A phenylalanine at the end of a helix marks this site on PaREP6, a protein from Thermoprotei. Leucines and a methionine extend it into a nonpolar patch bordered by charged side chains, and our binder is a 113-residue nanobody.

Target sequence: MELLEEWRKADEEARRIRRESADWNFIEKQPELIKTALKLLVETGDLKMISKLFDIPLSELNDLRLKAKILLVLS

Starting nanobody: DVQLQASGGGSVQAGGSLRLSCVASQNISDLNIMGWYRQVPGSQRERVALIHGEIIFYAGSVEGRFTISRDNAKNSIYLQMNNLKPEDSAVYYCRAFVGGDYWGQGTQVTVSS

A model of the two together, with the target as the first chain:
Amino acid sequence: MELLEEWRKADEEARRIRRESADWNFIEKQPELIKTALKLLVETGDLKMISKLFDIPLSELNDLRLKAKILLVLS
Amino acid sequence: DVQLQASGGGSVQAGGSLRLSCVASQNISDLNIMGWYRQVPGSQRERVALIHGEIIFYAGSVEGRFTISRDNAKNSIYLQMNNLKPEDSAVYYCRAFVGGDYWGQGTQVTVSS
Repeated sequence: MELLEEWRKADEEARRIRRESADWNFIEKQPELIKTALKLLVETGDLKMISKLFDIPLSELNDLRLKAKILLVLS
Repeated sequence: DVQLQASGGGSVQAGGSLRLSCVASQNISDLNIMGWYRQVPGSQRERVALIHGEIIFYAGSVEGRFTISRDNAKNSIYLQMNNLKPEDSAVYYCRAFVGGDYWGQGTQVTVSS
């Protein structure tokens, strides 16, 4: 129970950081498919899943993530 | 080990409406991505709608006519399909990404002109 709660808090913190770092002006200007993919990437932090769900090549989605300033790693 | 059960398909005249339902075998939440895909024989499955919390995606071909919604208490998502067209005829599949990638078996929608 304590480990599950710690994981949940870390997941929530990572999401908060992605939401705060993201360039929302850039995201909102994207075509609807890309805009939605980036919004979901902010919420989930899961590049491979979003790439699969939206059929966007992983390298292309990562380039968009970088332009959108979405932080996926907290090391 | 998530099982998805889609229902609500059927035959309808062009301009009609249908509501699809998809029930998951375990709890879903706003953190899980779920949605609807459709497939015409001989083609790849196409993305129709996705939902995650308040974030919703629609394919351009269905925007304004279809509405996806979620009821977490019933572990269900829905697709309200209005102003149906013959080109909407397909097998509709629900999909959930809940720690894994899961598909329902599909429900047939047939729209006659």

That phenylalanine is the target's Phe54, and the nanobody meets it with Arg47, Leu50 and Phe57. The nanobody's Tyr37 and Arg47 hydrogen-bond to the target backbone there, while Arg47 also pairs with target Asp55. Residues are numbered sequentially along each chain, not by an antibody scheme.

All structures and outcomes here come from computation, and none was measured experimentally. Each mutant is built on the current lead, the best design so far, and compared with it. Mutations always refer to the nanobody.

## Mutant 1: position 31

If we introduce Leu31→Phe, we see predicted binding hold about steady. Leu31, in CDR1, only grazes target Arg15, and the phenylalanine finds no lasting partner. The nanobody's Phe57 also slips off target Phe54, at no evident cost. We keep the current lead.

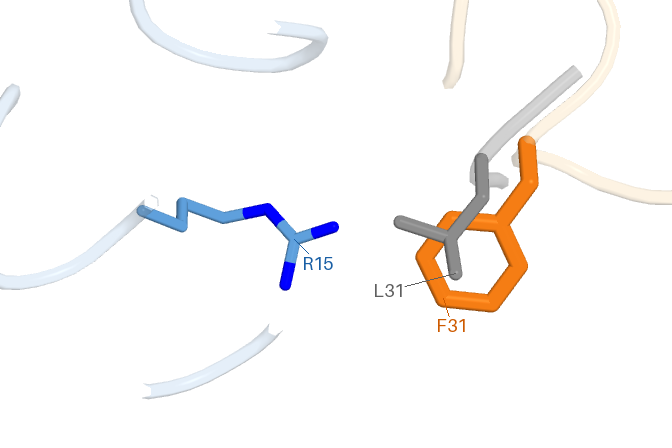
Leu31→Phe near target Arg15, with the old side chain gray, the new one orange and target residues blue. Throughout, dashed lines are the polar contacts of just the one model drawn; the discussion ignores those that don't recur across predictions.

## Mutant 2: positions 50 and 101

A quick pass on Leu50→Thr + Asp101→Gln suggests much weaker predicted binding. Leu50 in CDR2 rests against target Phe54, and Asp101 in CDR3 forms a salt bridge with target Lys52. The mutant cannot be placed reliably. A smaller nonpolar surface, the lost charge or both could be responsible.

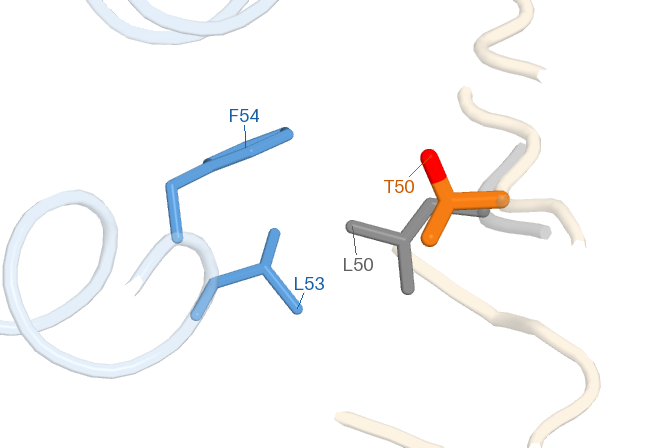
Leu50→Thr beside target Leu53 and Phe54.

## Mutant 3: positions 52 and 55

Next comes His52→Phe + Ile55→Leu, both in CDR2, and predicted affinity worsens. Phenylalanine keeps histidine's contacts with target Leu40 and Glu43 and adds Thr44. Leucine keeps isoleucine's contacts with target Lys39 and Leu40 but misses Glu43. Elsewhere, the nanobody's Phe57 leaves target Phe54 and its Arg95 leaves target Leu53, so local gains may come at the expense of the overall fit.

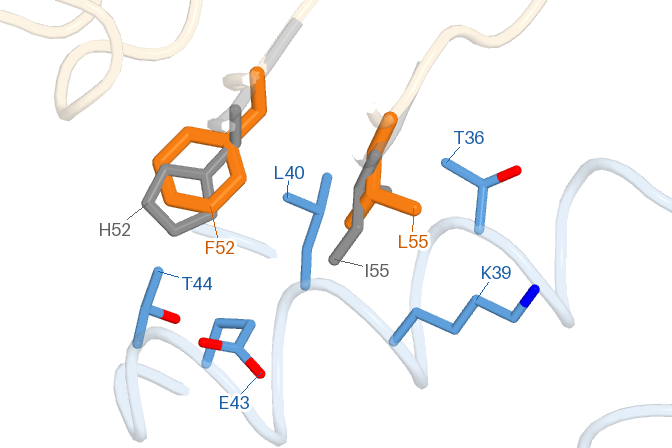
His52→Phe + Ile55→Leu with target Thr36, Lys39, Leu40, Glu43 and Thr44.

## Mutant 4: positions 50 and 97

Leu50→Asp + Phe97→Arg leaves the modelled hold on the target far looser, with no dependable binding geometry. Leu50 covered target Phe54, and Phe97 in CDR3 covered target Met49. Burying a charge means stripping away its water, a plausible penalty at either position.

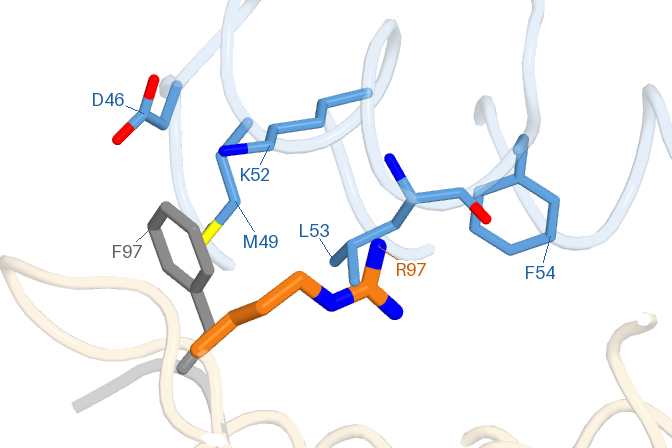
Phe97→Arg, laid onto the earlier design's pose, near target Met49, Lys52 and Leu53.

## Mutant 5: positions 55 and 57

If we introduce Ile55→Phe + Phe57→Val, predicted binding falls sharply and the complex becomes uncertain. Ile55 lay along target Lys39, Leu40 and Glu43, while Phe57, also in CDR2, spanned target Leu33, Thr36 and Phe54. Both replacements are nonpolar, so shape is the likely problem: crowding at 55, a gap at 57, or both.

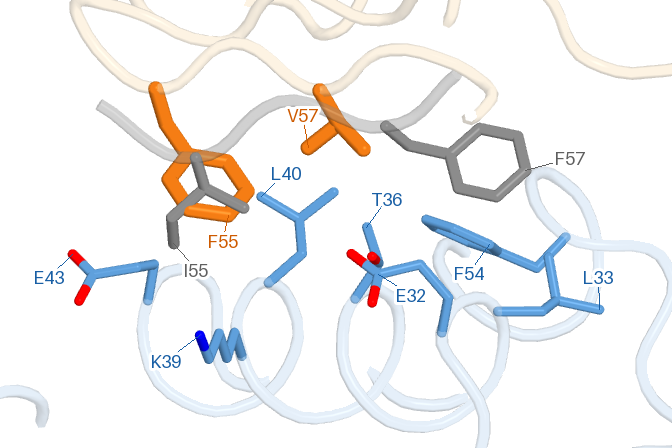
Ile55→Phe + Phe57→Val with target Leu33, Thr36, Lys39, Leu40, Glu43 and Phe54.

## Mutant 6: positions 33 and 57

At first look, Ile33→Leu + Phe57→Tyr seems to hurt predicted binding. Ile33 in CDR1 touches target Thr44, Met49 and Leu53. Leucine, branched farther from the backbone, keeps only Leu53 and picks up Leu40, while the nanobody's His52 takes over Thr44. Tyr57 retains target Leu33 and Thr36 but loses Phe54. We cannot divide the blame between the mutations.

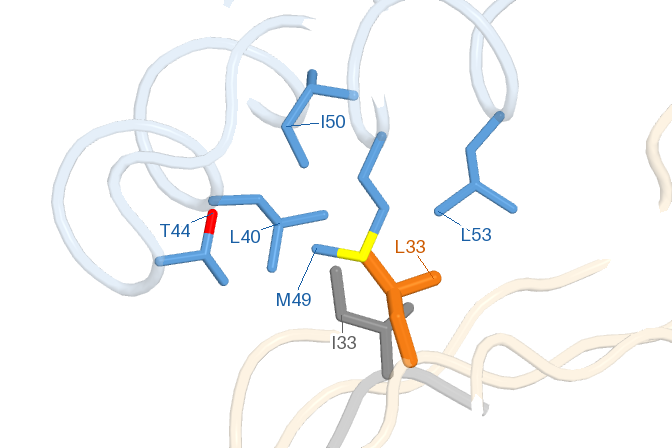
Ile33→Leu among target Leu40, Thr44, Met49 and Leu53.

## Mutant 7: positions 55 and 95

For Ile55→Tyr + Arg95→Tyr, predicted affinity is much worse, and no convincing arrangement emerges. Arg95 in CDR3 lay against target Leu53, close to the like charge of Lys52, but any relief from removing that repulsion is not apparent. A ring may be too bulky for Ile55's place beside target Lys39 and Leu40, though neither ring was tried there alone.

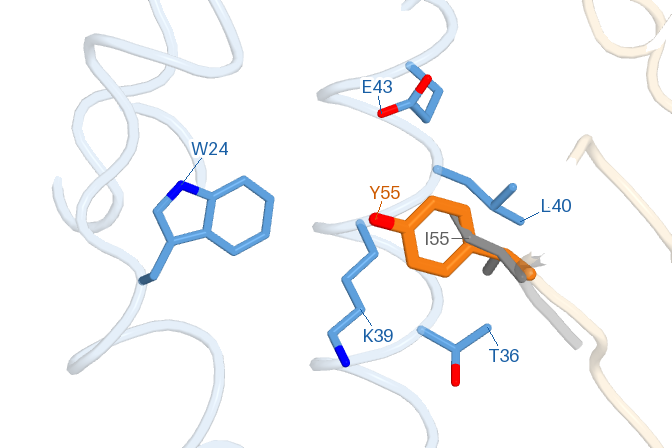
Ile55→Tyr near target Thr36, Lys39, Leu40 and Glu43.

## Mutant 8: position 33

Ile33→Arg leaves the predicted grip far weaker than the current lead's, and the nanobody has no reliable placement. Here a single mutation is responsible. Isoleucine nestled among target Thr44, Met49 and Leu53, and that largely nonpolar setting probably cannot accommodate a long, charged side chain.

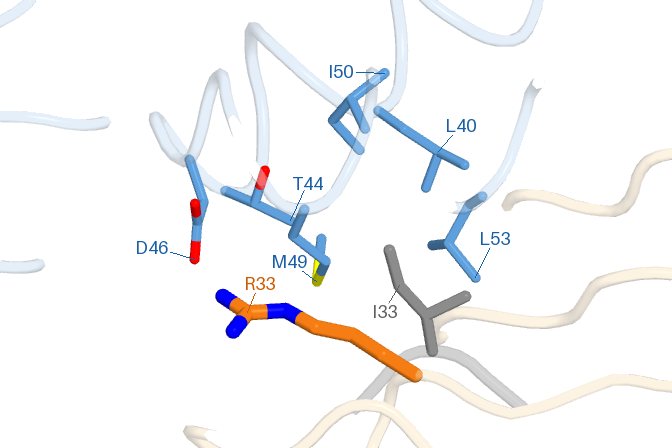
Ile33→Arg among target Leu40, Thr44, Met49 and Leu53.

## Mutant 9: positions 33 and 56

If we introduce Ile33→Tyr + Ile56→Gln, computed binding stays about level. Tyrosine preserves the contacts with target Thr44, Met49 and Leu53 and adds a hydrogen bond to Thr44. Position 56 in CDR2 just brushes target Thr36 either way.

The nanobody's Phe97 gains target Lys52, but its Tyr37 loses the backbone hydrogen bond, His52 loses target Glu43 and Arg95 loses target Leu53. Gains and losses may cancel, and the current lead stands.

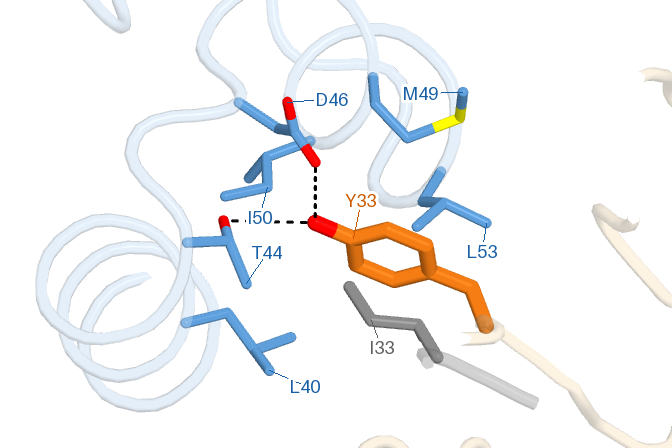
Ile33→Tyr beside target Thr44, Met49 and Leu53.

## Mutant 10: positions 31 and 97

A quick pass on Leu31→Ile + Phe97→Leu points to weaker predicted binding. Position 31 gives up its faint touch on target Arg15. Leu97 keeps target Met49 and reaches Leu53, but the nanobody's Arg95 loses that same residue. This exchange does not clearly explain the decline.

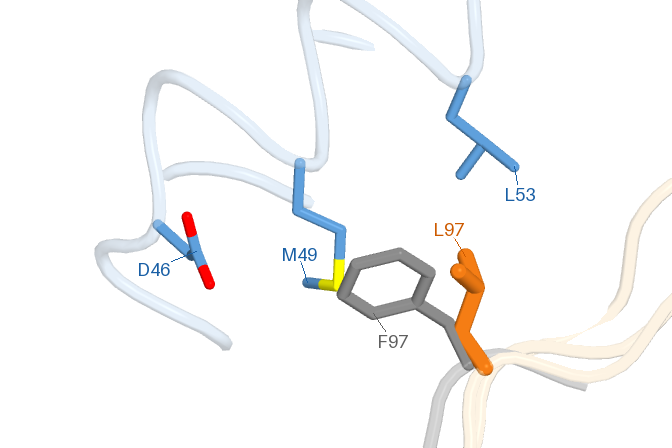
Phe97→Leu near target Met49 and Leu53.

## Mutant 11: positions 57 and 97

With Phe57→Tyr + Phe97→Met, predicted affinity improves, and this becomes the current lead. Tyr57 keeps target Leu33 and Thr36 and trades Phe54 for Glu32. Met97 holds target Met49 and adds Leu53, this time without dislodging the nanobody's Arg95. Its Asp101 also settles against target Lys52.

Methionine's flexible chain may fit this patch better than a ring or a branch. Tyr57 also appeared in the weaker mutant 6, but neither mutation is tested alone, so the credit stays with the pair.

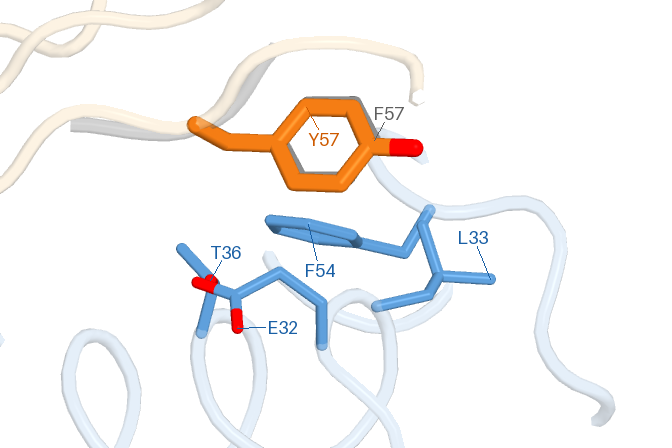
Phe57→Tyr with target Glu32, Leu33, Thr36 and Phe54.

## Mutant 12: position 52

His52→Arg leaves the modelled hold tighter, and we carry it forward. Arginine keeps histidine's contacts with target Leu40 and Glu43 and adds a salt bridge to Glu43, while the nanobody's Tyr57 regains target Phe54. The new charge lies near target Arg15, but the attraction apparently outweighs that repulsion. Unlike position 33, this spot gives arginine an acidic partner within reach.

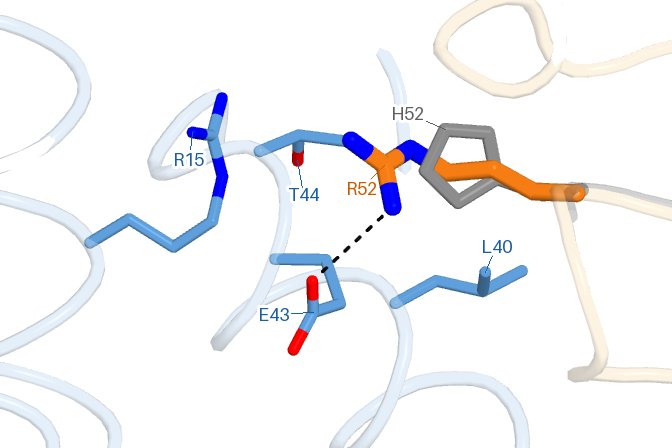
His52→Arg with target Arg15, Leu40 and Glu43.

## Mutant 13: positions 95 and 101

If we introduce Arg95→Ile + Asp101→Asn, we see far looser predicted binding. Isoleucine removes the like charge near target Lys52 but scarcely reaches Leu53, which arginine lay against. Neutral Asn101 loses the salt bridge to target Lys52 and makes no stable contact. Together, these losses probably outweigh the relieved repulsion.

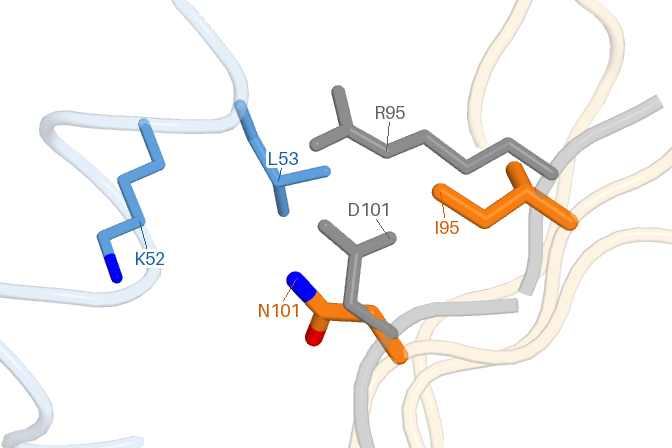
Arg95→Ile + Asp101→Asn beside target Lys52 and Leu53.

## Mutant 14: positions 52 and 101

At first look, Arg52→Tyr + Asp101→Tyr seems to hurt predicted binding severely, leaving no trustworthy model of the complex. The original side chains formed salt bridges with target Glu43 and Lys52, respectively. Tyrosine can replace neither charge, and its bulk may add to the trouble.

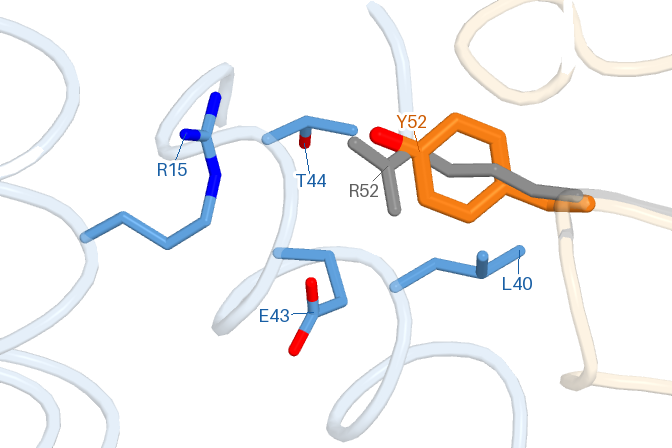
Arg52→Tyr near target Arg15, Leu40 and Glu43.

## Mutant 15: positions 50 and 57

For Leu50→Trp + Tyr57→Phe, predicted affinity drops steeply and the nanobody's placement is unresolved. Both positions touched target Phe54, with Tyr57 also covering Glu32, Leu33 and Thr36. Phenylalanine at 57 gave a well-defined complex in the starting design, so suspicion falls mainly on tryptophan, which may overfill leucine's space.

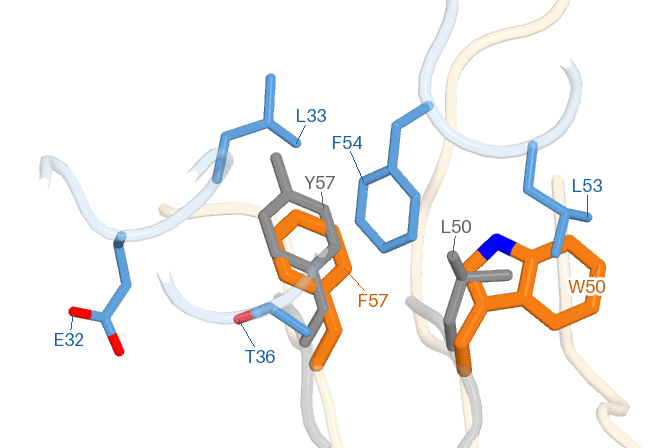
Leu50→Trp + Tyr57→Phe with target Glu32, Leu33, Thr36, Leu53 and Phe54.

## Mutant 16: position 57

Tyr57→Pro leaves the computed hold far looser. Proline keeps target Thr36 and Phe54 and gains Leu40, but loses Glu32 and Leu33. The nanobody's Arg47 also loses its hydrogen bonds to the backbone of target Leu53 and Phe54, and its salt bridge with Asp55. Proline's short reach and constrained backbone may shift the fit enough to disturb this framework anchor.

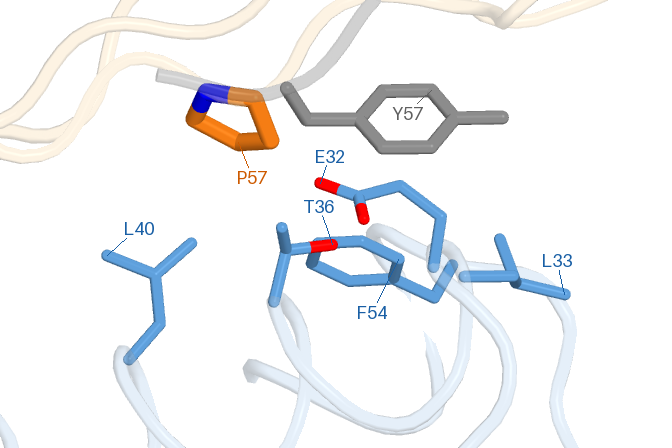
Tyr57→Pro with target Glu32, Leu33, Thr36, Leu40 and Phe54.

## Mutant 17: positions 55 and 56

If we introduce Ile55→Val + Ile56→Val, predicted binding weakens greatly. Each side chain is just one carbon smaller. Val55 retains target Leu40 but no longer reaches Lys39 or Glu43, while position 56 still only skims target Thr36. The contacts point to lost reach at 55, although the pair does not isolate it.

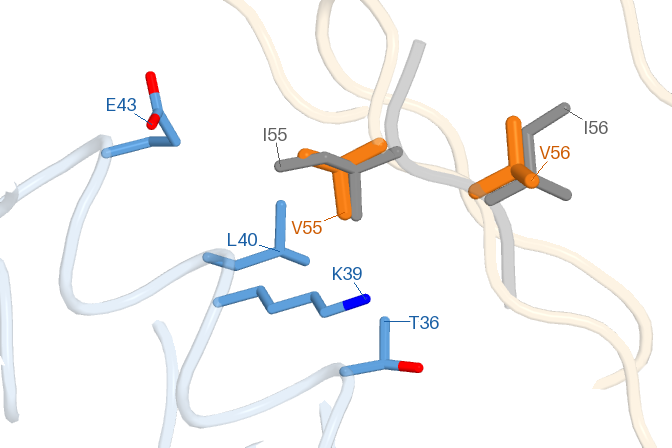
Ile55→Val + Ile56→Val near target Thr36, Lys39, Leu40 and Glu43.

## Mutant 18: positions 31 and 98

A quick pass on Leu31→Gly + Val98→Ile suggests better predicted binding, giving a new current lead. Neither position touches the target consistently in the previous lead or in this mutant, so contacts do not explain the gain. An indirect effect on the shape of CDR1 or CDR3 is possible.

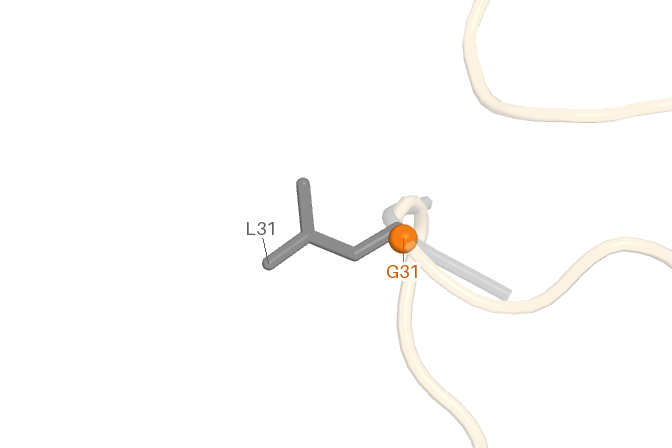
Leu31→Gly, with no target residue close enough to be drawn.

## What the predictions favor

Mutant 18 is the best design overall, carrying Leu31→Gly + His52→Arg + Phe57→Tyr + Phe97→Met + Val98→Ile. It is predicted to bind far better than the starting nanobody, and its interface is modelled with confidence.

Final nanobody: DVQLQASGGGSVQAGGSLRLSCVASQNISDGNIMGWYRQVPGSQRERVALIRGEIIYYAGSVEGRFTISRDNAKNSIYLQMNNLKPEDSAVYYCRAMIGGDYWGQGTQVTVSS

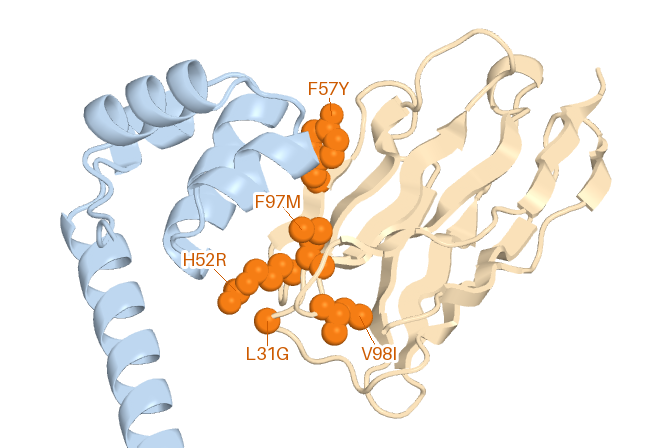
The whole final complex, with the target pale blue, the nanobody pale orange and side chains that differ from the start as orange spheres.

The predictions favor closely fitted side chains over the target's nonpolar patch. On the nanobody, that means Ile33 against target Leu40, Met49 and Leu53, Leu50 against Phe54, and Ile55 along Lys39 and Leu40. Tyrosine also appears tolerated at 33. Position 57 suits an aromatic ring spanning target Leu33, Thr36 and Phe54, and tyrosine there does well together with Met97 over target Met49 and Leu53.

Around the patch, they favor complementary charges: Arg52 for target Glu43, Asp101 for target Lys52 and Arg47 for target Asp55. The design also retains the backbone hydrogen bonds made by its Tyr37 and Arg47, and Arg95's contact with target Leu53.

The clearest things to avoid are arginine at 33 and proline at 57, each very damaging to predicted binding on its own. Paired mutations also argue, less directly, against replacing Leu50 or Ile55, putting a charge at 97, or removing the charge at 101.